# Antibody variants against an ArsR/SmtB family transcription factor

The target, an ArsR/SmtB family transcription factor from Micromonosporaceae (possibly one domain of it): MASDELSRIMAALADPTRRAILSRLARGEASVTELAAPFAMTMPAVSRHLRVLERAGLVRRRQDAQRRPCRLDTAPLWTAVTWLRELVTESGDGAGGPGDGPARPAEATPDVAL

The starting antibody Fv, with heavy (VH) and light (VL) variable domains: VH: EVQLVESGGGLVQPGGSLRLSCAASGFTDGIGSDSWVRQAPGKGLEWVSVIGRRGKISYADSVKGRFTISRHNSKNTLYLQMNSLRAEDTAVYYCARKDNGLDVWGQGTTVTVSS VL: DIVMTQSPSFLSASVGDRVTITCRASQGIEEFLAWYQQKPGKAPKLLIYASFILPSGVPSRFSGSGSGTEFTLTISSLQPEDFATYYCQQYFKPFSYTFGQGTKLEIK

A model of the two together, with the target as the first chain:
Amino acid sequence: MASDELSRIMAALADPTRRAILSRLARGEASVTELAAPFAMTMPAVSRHLRVLERAGLVRRRQDAQRRPCRLDTAPLWTAVTWLRELVTESGDGAGGPGDGPARPAEATPDVAL
Amino acid sequence: EVQLVESGGGLVQPGGSLRLSCAASGFTDGIGSDSWVRQAPGKGLEWVSVIGRRGKISYADSVKGRFTISRHNSKNTLYLQMNSLRAEDTAVYYCARKDNGLDVWGQGTTVTVSS
Amino acid sequence: DIVMTQSPSFLSASVGDRVTITCRASQGIEEFLAWYQQKPGKAPKLLIYASFILPSGVPSRFSGSGSGTEFTLTISSLQPEDFATYYCQQYFKPFSYTFGQGTKLEIK
């Protein structure tokens, strides 16, 4: 995955309202009107959050006559989960390493910006 | 387009040494979790070694103490130094980068350990 | 070590058939399971990750399911280009991966 894609996913997840919208969509499709009802927000404010989620690939719309319900797409979430799990494992201060493995870090680390 | 290209394979006698390289292209700013995976003739896939995004290293038991994985981030190149080679190390060696599973694979380089 | 066991080891089927390959883990791995396709003389290709997610470019006839210890790969309508060996792989334990032994699929 390109670094731009992960950044878009993480930015989309940074907002508590967007996380609440995703939690609701995990239970089933919903229209913008249905998503707006439980939040103390205007319809345009909810729509703005949905646009951010759509750009990150976390929300899809489908055509259903007069409705355009939103659904959750979990693929970007799995990308973020995988990245986080590896980061957490690596942030161990050497506690998880076998006797010979973690003693030899990447040789080029000091001369390369990440 | 992201590519991985292995090199350095060849014929070597038991007890010998060989250094494999894996050049990555098309990765603009990312440092990946990079692995070596091998496949003996007619056999399945065997993970050999991995170096994580922050440099955590792990080896399969069968190669510990004999193989050393390393990475040169500015050259975007992964290495596998193989020492004290044995006949059972004969295989095609692939490098692979992990994002979601092993997403990108090279085409492999063949190592043959024979008298 | 988490042992991955595939069945069957060998499968012969006709173009158009629905094919299912199973993979069992020796302990729970949640959804951290990948499937790879390898054609003769070629590198493996990632087919499915997270048990059920298809990377871009993988045909929709492929699907995956399962969680915990039991997983399946399904090809809904077998095509001639699907002749290959298929491997499952757990990545539940970061930096300690294991592959299944493989399932060779021949097309009649």

The site lies mainly along a helical stretch of the target, from A75 to S91. Initially, light CDR-L1 and CDR-L2 gather around target W78, CDR-L3 meets R85, T89 and E90, heavy CDR-H3 reaches T79 and E86, and CDR-H2 hydrogen-bonds to E90. Numbering is sequential along each chain, and antibody residues are labelled heavy or light.

All structures and binding effects described here are computational predictions, and nothing has been measured.

## The light chain around target W78 and R85

The first variant combines heavy G30S with light F52Y, and the modelled interface improves. Light F52 packs against target W78, whereas tyrosine keeps an aromatic ring and hydrogen-bonds to T74 and W78. Heavy position 30, in CDR-H1, has no stable contact in either form. The pose shifts, costing the hydrogen bond from heavy R54 to target S91 and the packing of light P94 on T89. The new hydroxyl is a plausible source of the gain, although the mutations are not separated. Both are carried forward.

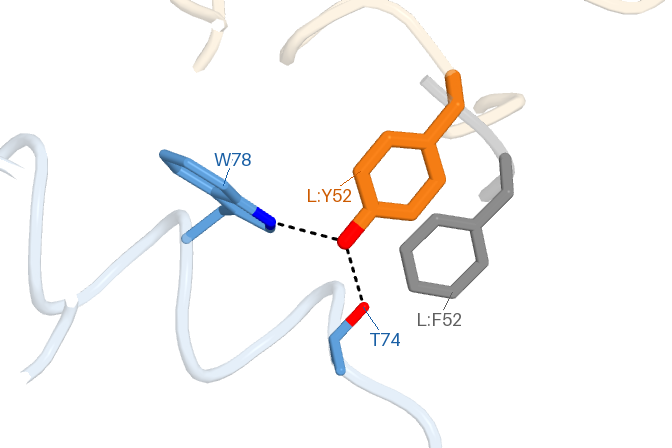
Light F52Y beside target T74 and W78, with the old side chain in gray, the new one in orange and target residues in blue. Each close-up shows one of several predicted models, with close polar atoms joined by dashes; only those that persist from model to model count as bonds in the text.

With heavy I57L and light Y52F, the modelled interface deteriorates relative to the best design so far. Heavy I57, in CDR-H2, has no stable contact at this stage, while the reversion removes the hydroxyl from the residue bonding to target T74 and W78. That fits a useful role for tyrosine, but the variant yields no reliable pose in which to check it. Neither mutation is kept.

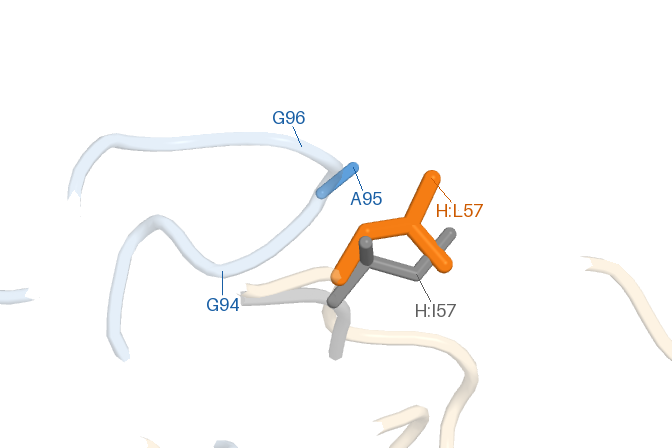
Heavy I57L near target G94, A95 and G96, with the variant superimposed on the earlier pose.

Light E30N with light I53T also makes the modelled interface deteriorate, and is dropped. Light E30, in CDR-L1, lacks a lasting contact, but light I53, in CDR-L2, packs against target A75 and W78. A smaller, more polar threonine may cover this nonpolar patch less well, though the variant's placement is uncertain.

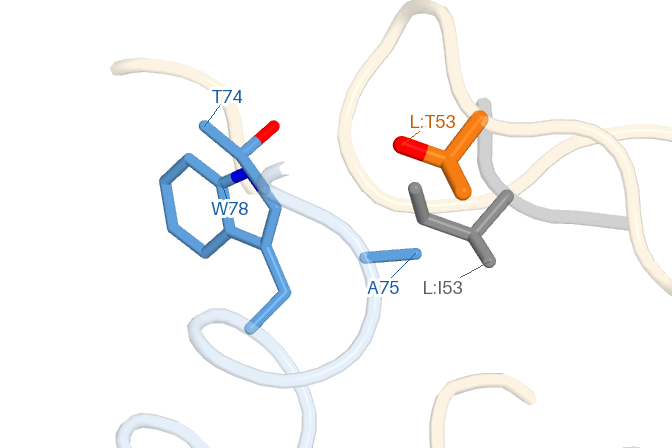
Light I53T with target T74, A75 and W78.

Heavy G52K and light F32E come next, and the modelled interface deteriorates sharply. Light F32 lies against target W78, V81 and R85, so glutamate would put a charge on a largely nonpolar surface. Heavy G52 only grazes target E90, and CDR-H2 may lack room for lysine there. No dependable pose emerges to distinguish these explanations, and the pair is discarded.

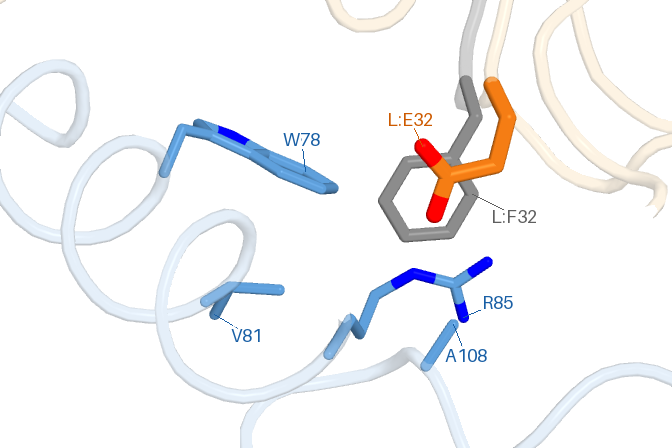
Light F32E among target W78, V81, R85 and A108, with the variant superimposed on the earlier pose.

The modelled interface deteriorates with light F32L and light F92L, which are not retained. Leucine preserves hydrophobicity at light position 32 but lacks the flat ring that meets target W78, V81 and R85. Light F92, in CDR-L3, bonds to R85 through a backbone hydrogen bond, which a side-chain change could disturb indirectly. With the pose unresolved, it is only an inference that one or both rings matter.

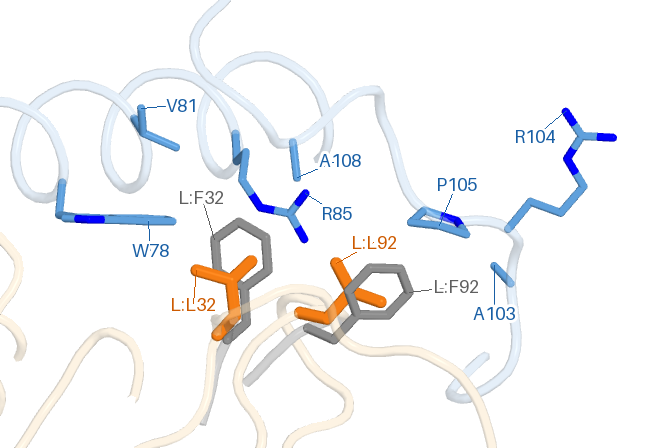
Light F32L and F92L near target W78, V81 and R85, with the variant superimposed on the earlier pose.

## CDR-L3 and its neighbors along target R85 to E90

Pairing heavy S33V with light P94V improves the modelled interface. In CDR-H1, heavy position 33 exchanges a hydrogen bond to target E86 for packing against it. Light P94 only brushes R85, E86 and T89, while valine packs on E86 and T89 in a shifted pose. Small branched side chains may fit well against the carbon portions of these polar residues. Both valines join the best design so far.

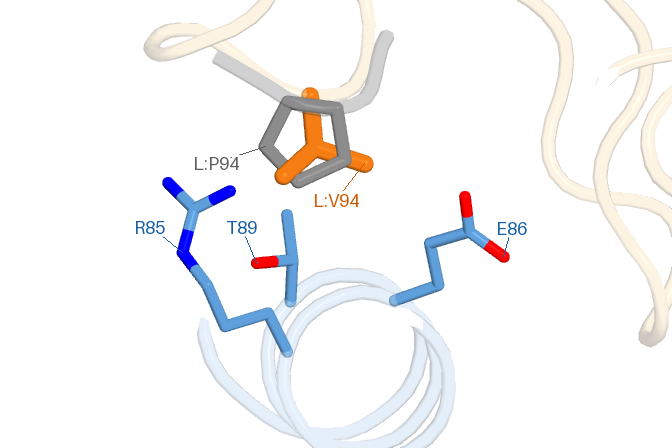
Light P94V with target R85, E86 and T89, with the old binder superimposed on the new pose.

A variant carrying light F32G and light Y91H shows a large deterioration of the modelled interface. Glycine removes the entire side chain that covers target W78, V81 and R85, and histidine replaces a tyrosine in marginal contact with R85. No pose is assigned with confidence, and the pair is rejected. Light F32 is common to three unfavorable variants, which suggests its ring matters, although each has a second mutation.

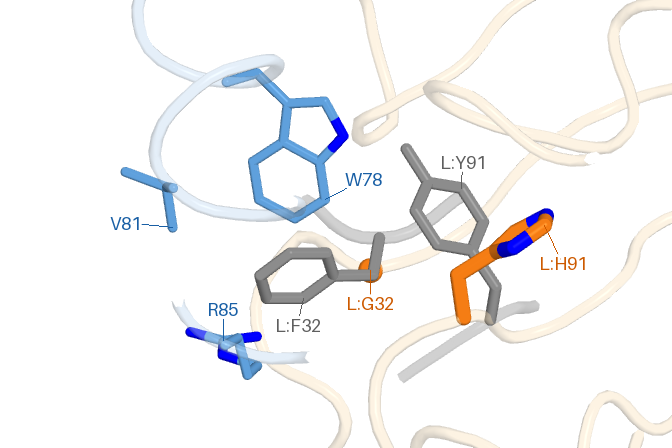
Light F32G and Y91H beside target W78, V81 and R85.

When light E31D accompanies light F95L, the modelled interface deteriorates. The pose moves, yet the shorter acid at light position 31 still packs on target W78. Light F95 packs on T89 and E90, whereas leucine holds no stable contact. The lost aromatic packing is the likelier cause, and both original residues stay.

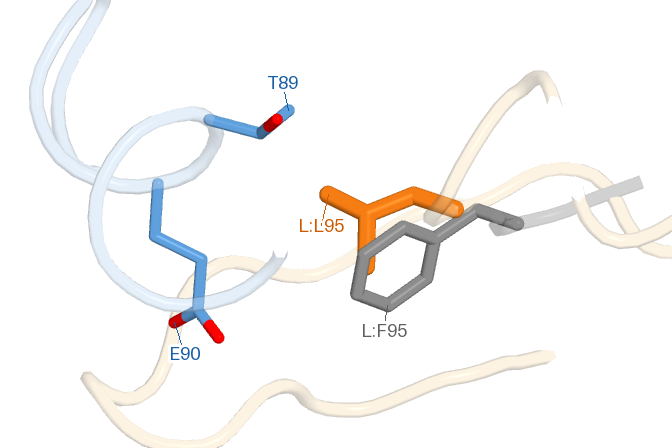
Light F95L with target T89 and E90.

## The interface edges and the contacts at target R85, E86 and E90

Heavy I31L plus light Y49H leads to a deterioration of the modelled interface and is set aside. Heavy I31, in CDR-H1, loses slight contact with target V112 and A113. At light framework position 49, tyrosine skims A75 and W78, and histidine skims only W78. The pose shifts, but such faint contacts do not clearly explain the result.

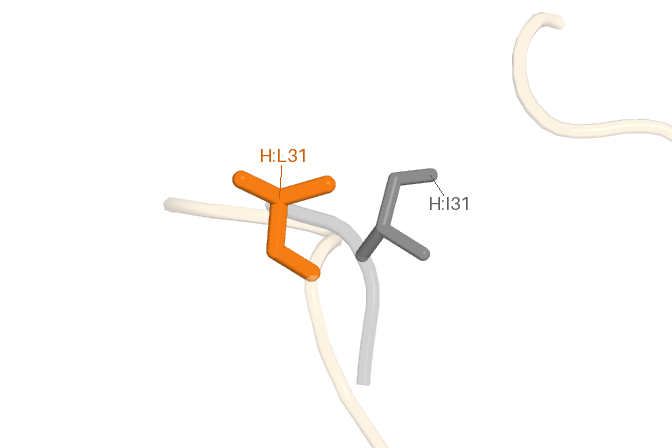
Heavy I31L, with the old binder superimposed on the new pose and no target residue close enough to draw.

The modelled interface improves with heavy D99S and light F92Y. Heavy D99, in CDR-H3, just reaches target T82, and serine lightly touches both T82 and E86. Removing a negative charge near E86 may ease repulsion. Light Y92 preserves the backbone hydrogen bond to target R85, and light Y91 gains another as the pose adjusts. Both mutations are adopted, with their separate contributions unknown.

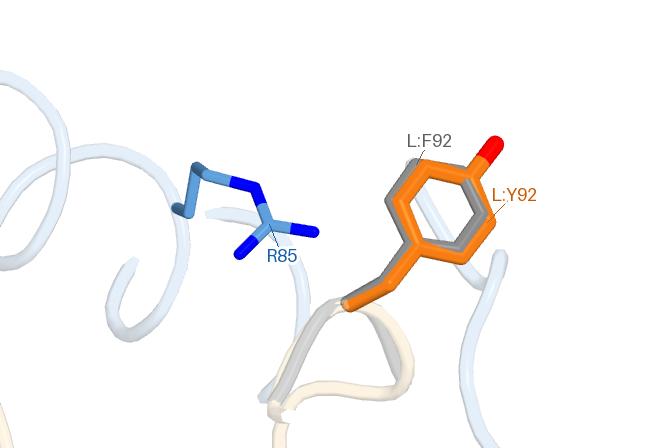
Light F92Y beside target R85, with the old binder superimposed on the new pose.

Adding heavy R54L and light P55Q improves the modelled interface. Heavy L54 retains the packing and backbone hydrogen bond that arginine makes with target E90, so a positive charge appears unnecessary here. Light position 55, in CDR-L2, has no stable contact before or after. The pose shifts and light F95 gains packing on target E86, which may contribute, but the mutated residues' own contacts do not explain the gain. This becomes the best design so far.

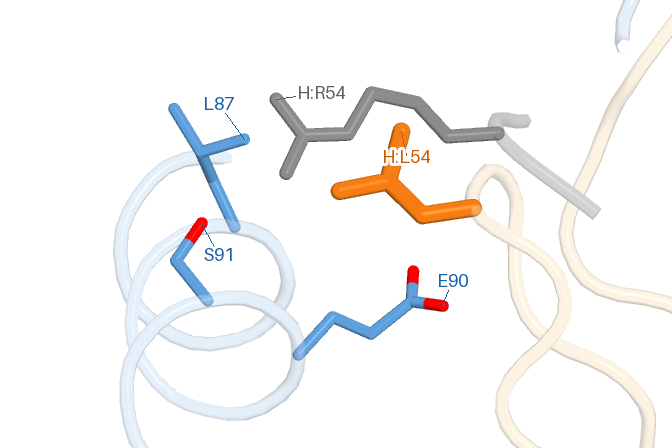
Heavy R54L among target L87, E90 and S91.

Under heavy I31D and light Y91S, the modelled interface deteriorates. Heavy position 31 loses a glancing contact with target D111, and light S91 only grazes R85, without the backbone hydrogen bond seen with tyrosine. In the altered pose, heavy N100 gains a hydrogen bond to target T82, but packing is lost from light Y52 on W78, light V94 on R85 and light F95 on E86. The tyrosine ring may help position CDR-L3. Neither change is kept.

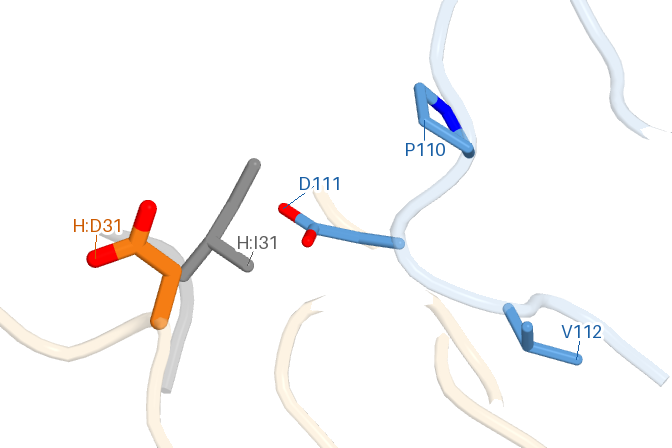
Heavy I31D near target P110, D111 and V112.

## The heavy-chain loops

Heavy I51F together with heavy S99W causes the modelled interface to deteriorate, so both are dropped. Heavy position 51, in CDR-H2, has no stable contact with either side chain. Tryptophan loses the slight contacts of heavy S99 with target T82 and E86, and the pose changes. The added bulk may reshape the loops without reaching the target.

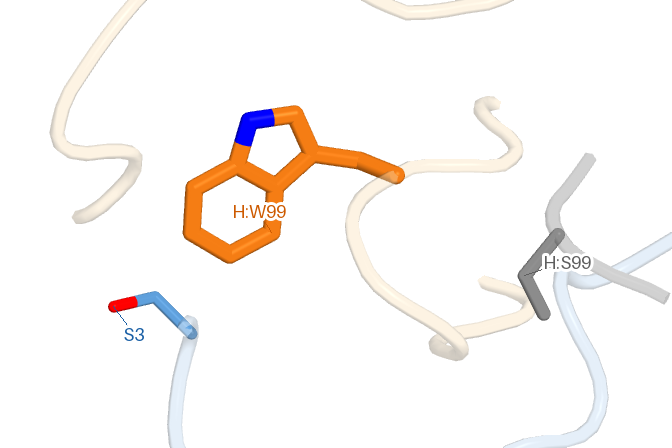
Heavy S99W near target S3, with the old binder superimposed on the new pose.

Heavy D29W and heavy S58N leave the modelled interface essentially unchanged. Heavy position 29, in CDR-H1, gives up marginal contacts with target M1, S3 and A113, and heavy position 58, in CDR-H2, gives up one with D100. The pose shifts and heavy N73 packs on target D111. These peripheral contacts seem to count for little, and the best design so far stands.

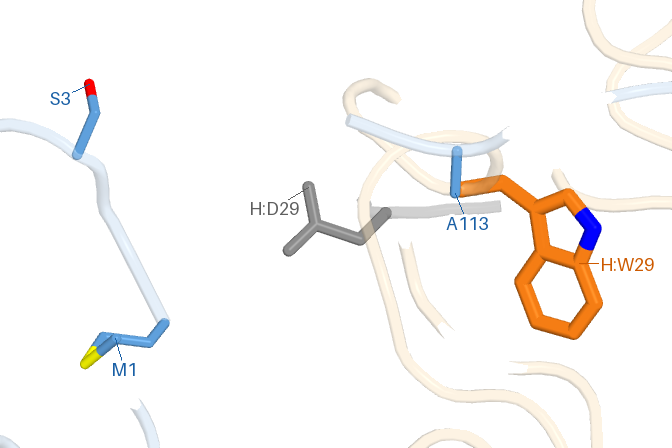
Heavy D29W with target M1, S3 and A113.

With heavy L54E and heavy K98N, the modelled interface deteriorates. Heavy E54 keeps the packing and backbone hydrogen bond to target E90 but brings like charges together. In CDR-H3, the salt bridge from heavy K98 to target E86 becomes a hydrogen bond from neutral asparagine. The pose moves, and heavy G55 loses its backbone bond to E90. Both mutations plausibly worsen the charge match, and neither is retained.

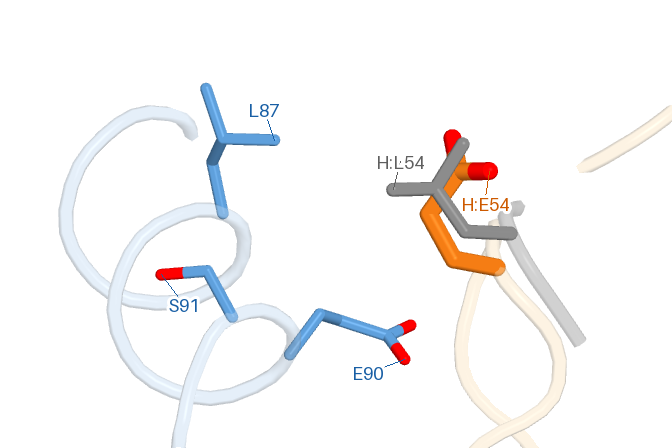
Heavy L54E among target L87, E90 and S91.

## The resulting interface

The best design overall carries heavy G30S, S33V, R54L and D99S with light F52Y, P55Q, F92Y and P94V. Its modelled interface improves greatly on the start and is predicted with moderate confidence.

Its sequence: VH: EVQLVESGGGLVQPGGSLRLSCAASGFTDSIGVDSWVRQAPGKGLEWVSVIGRLGKISYADSVKGRFTISRHNSKNTLYLQMNSLRAEDTAVYYCARKSNGLDVWGQGTTVTVSS VL: DIVMTQSPSFLSASVGDRVTITCRASQGIEEFLAWYQQKPGKAPKLLIYASYILQSGVPSRFSGSGSGTEFTLTISSLQPEDFATYYCQQYYKVFSYTFGQGTKLEIK

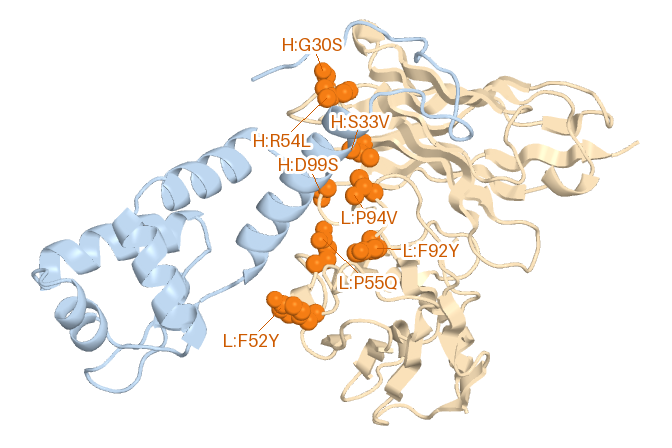
The whole final complex, with the target in pale blue, the binder in pale orange and side chains that differ from the start as orange spheres.

The predictions favor a binder that covers the nonpolar patch at target W78 and complements the acids further along the helix, though paired mutations leave each position's role inferred. Around W78, they favor an aromatic light F32, a hydrophobic light I53, and a light Y52 that can hydrogen-bond to T74 and W78. Target R85 takes backbone hydrogen bonds from light Y91 and Y92, while small, branched light V94 and aromatic light F95 pack along R85 to E90.

Target E86 pairs with positive side chains at heavy R53 and K98, and T79 hydrogen-bonds to polar heavy N100. Target E90 is held by backbone hydrogen bonds from heavy positions 53 to 56, with leucine suitable at 54. The predictions argue against removing the rings at light positions 32, 91 and 95, adding bulk at heavy positions 52 and 99, and placing negative charge or removing positive charge near target E86 and E90.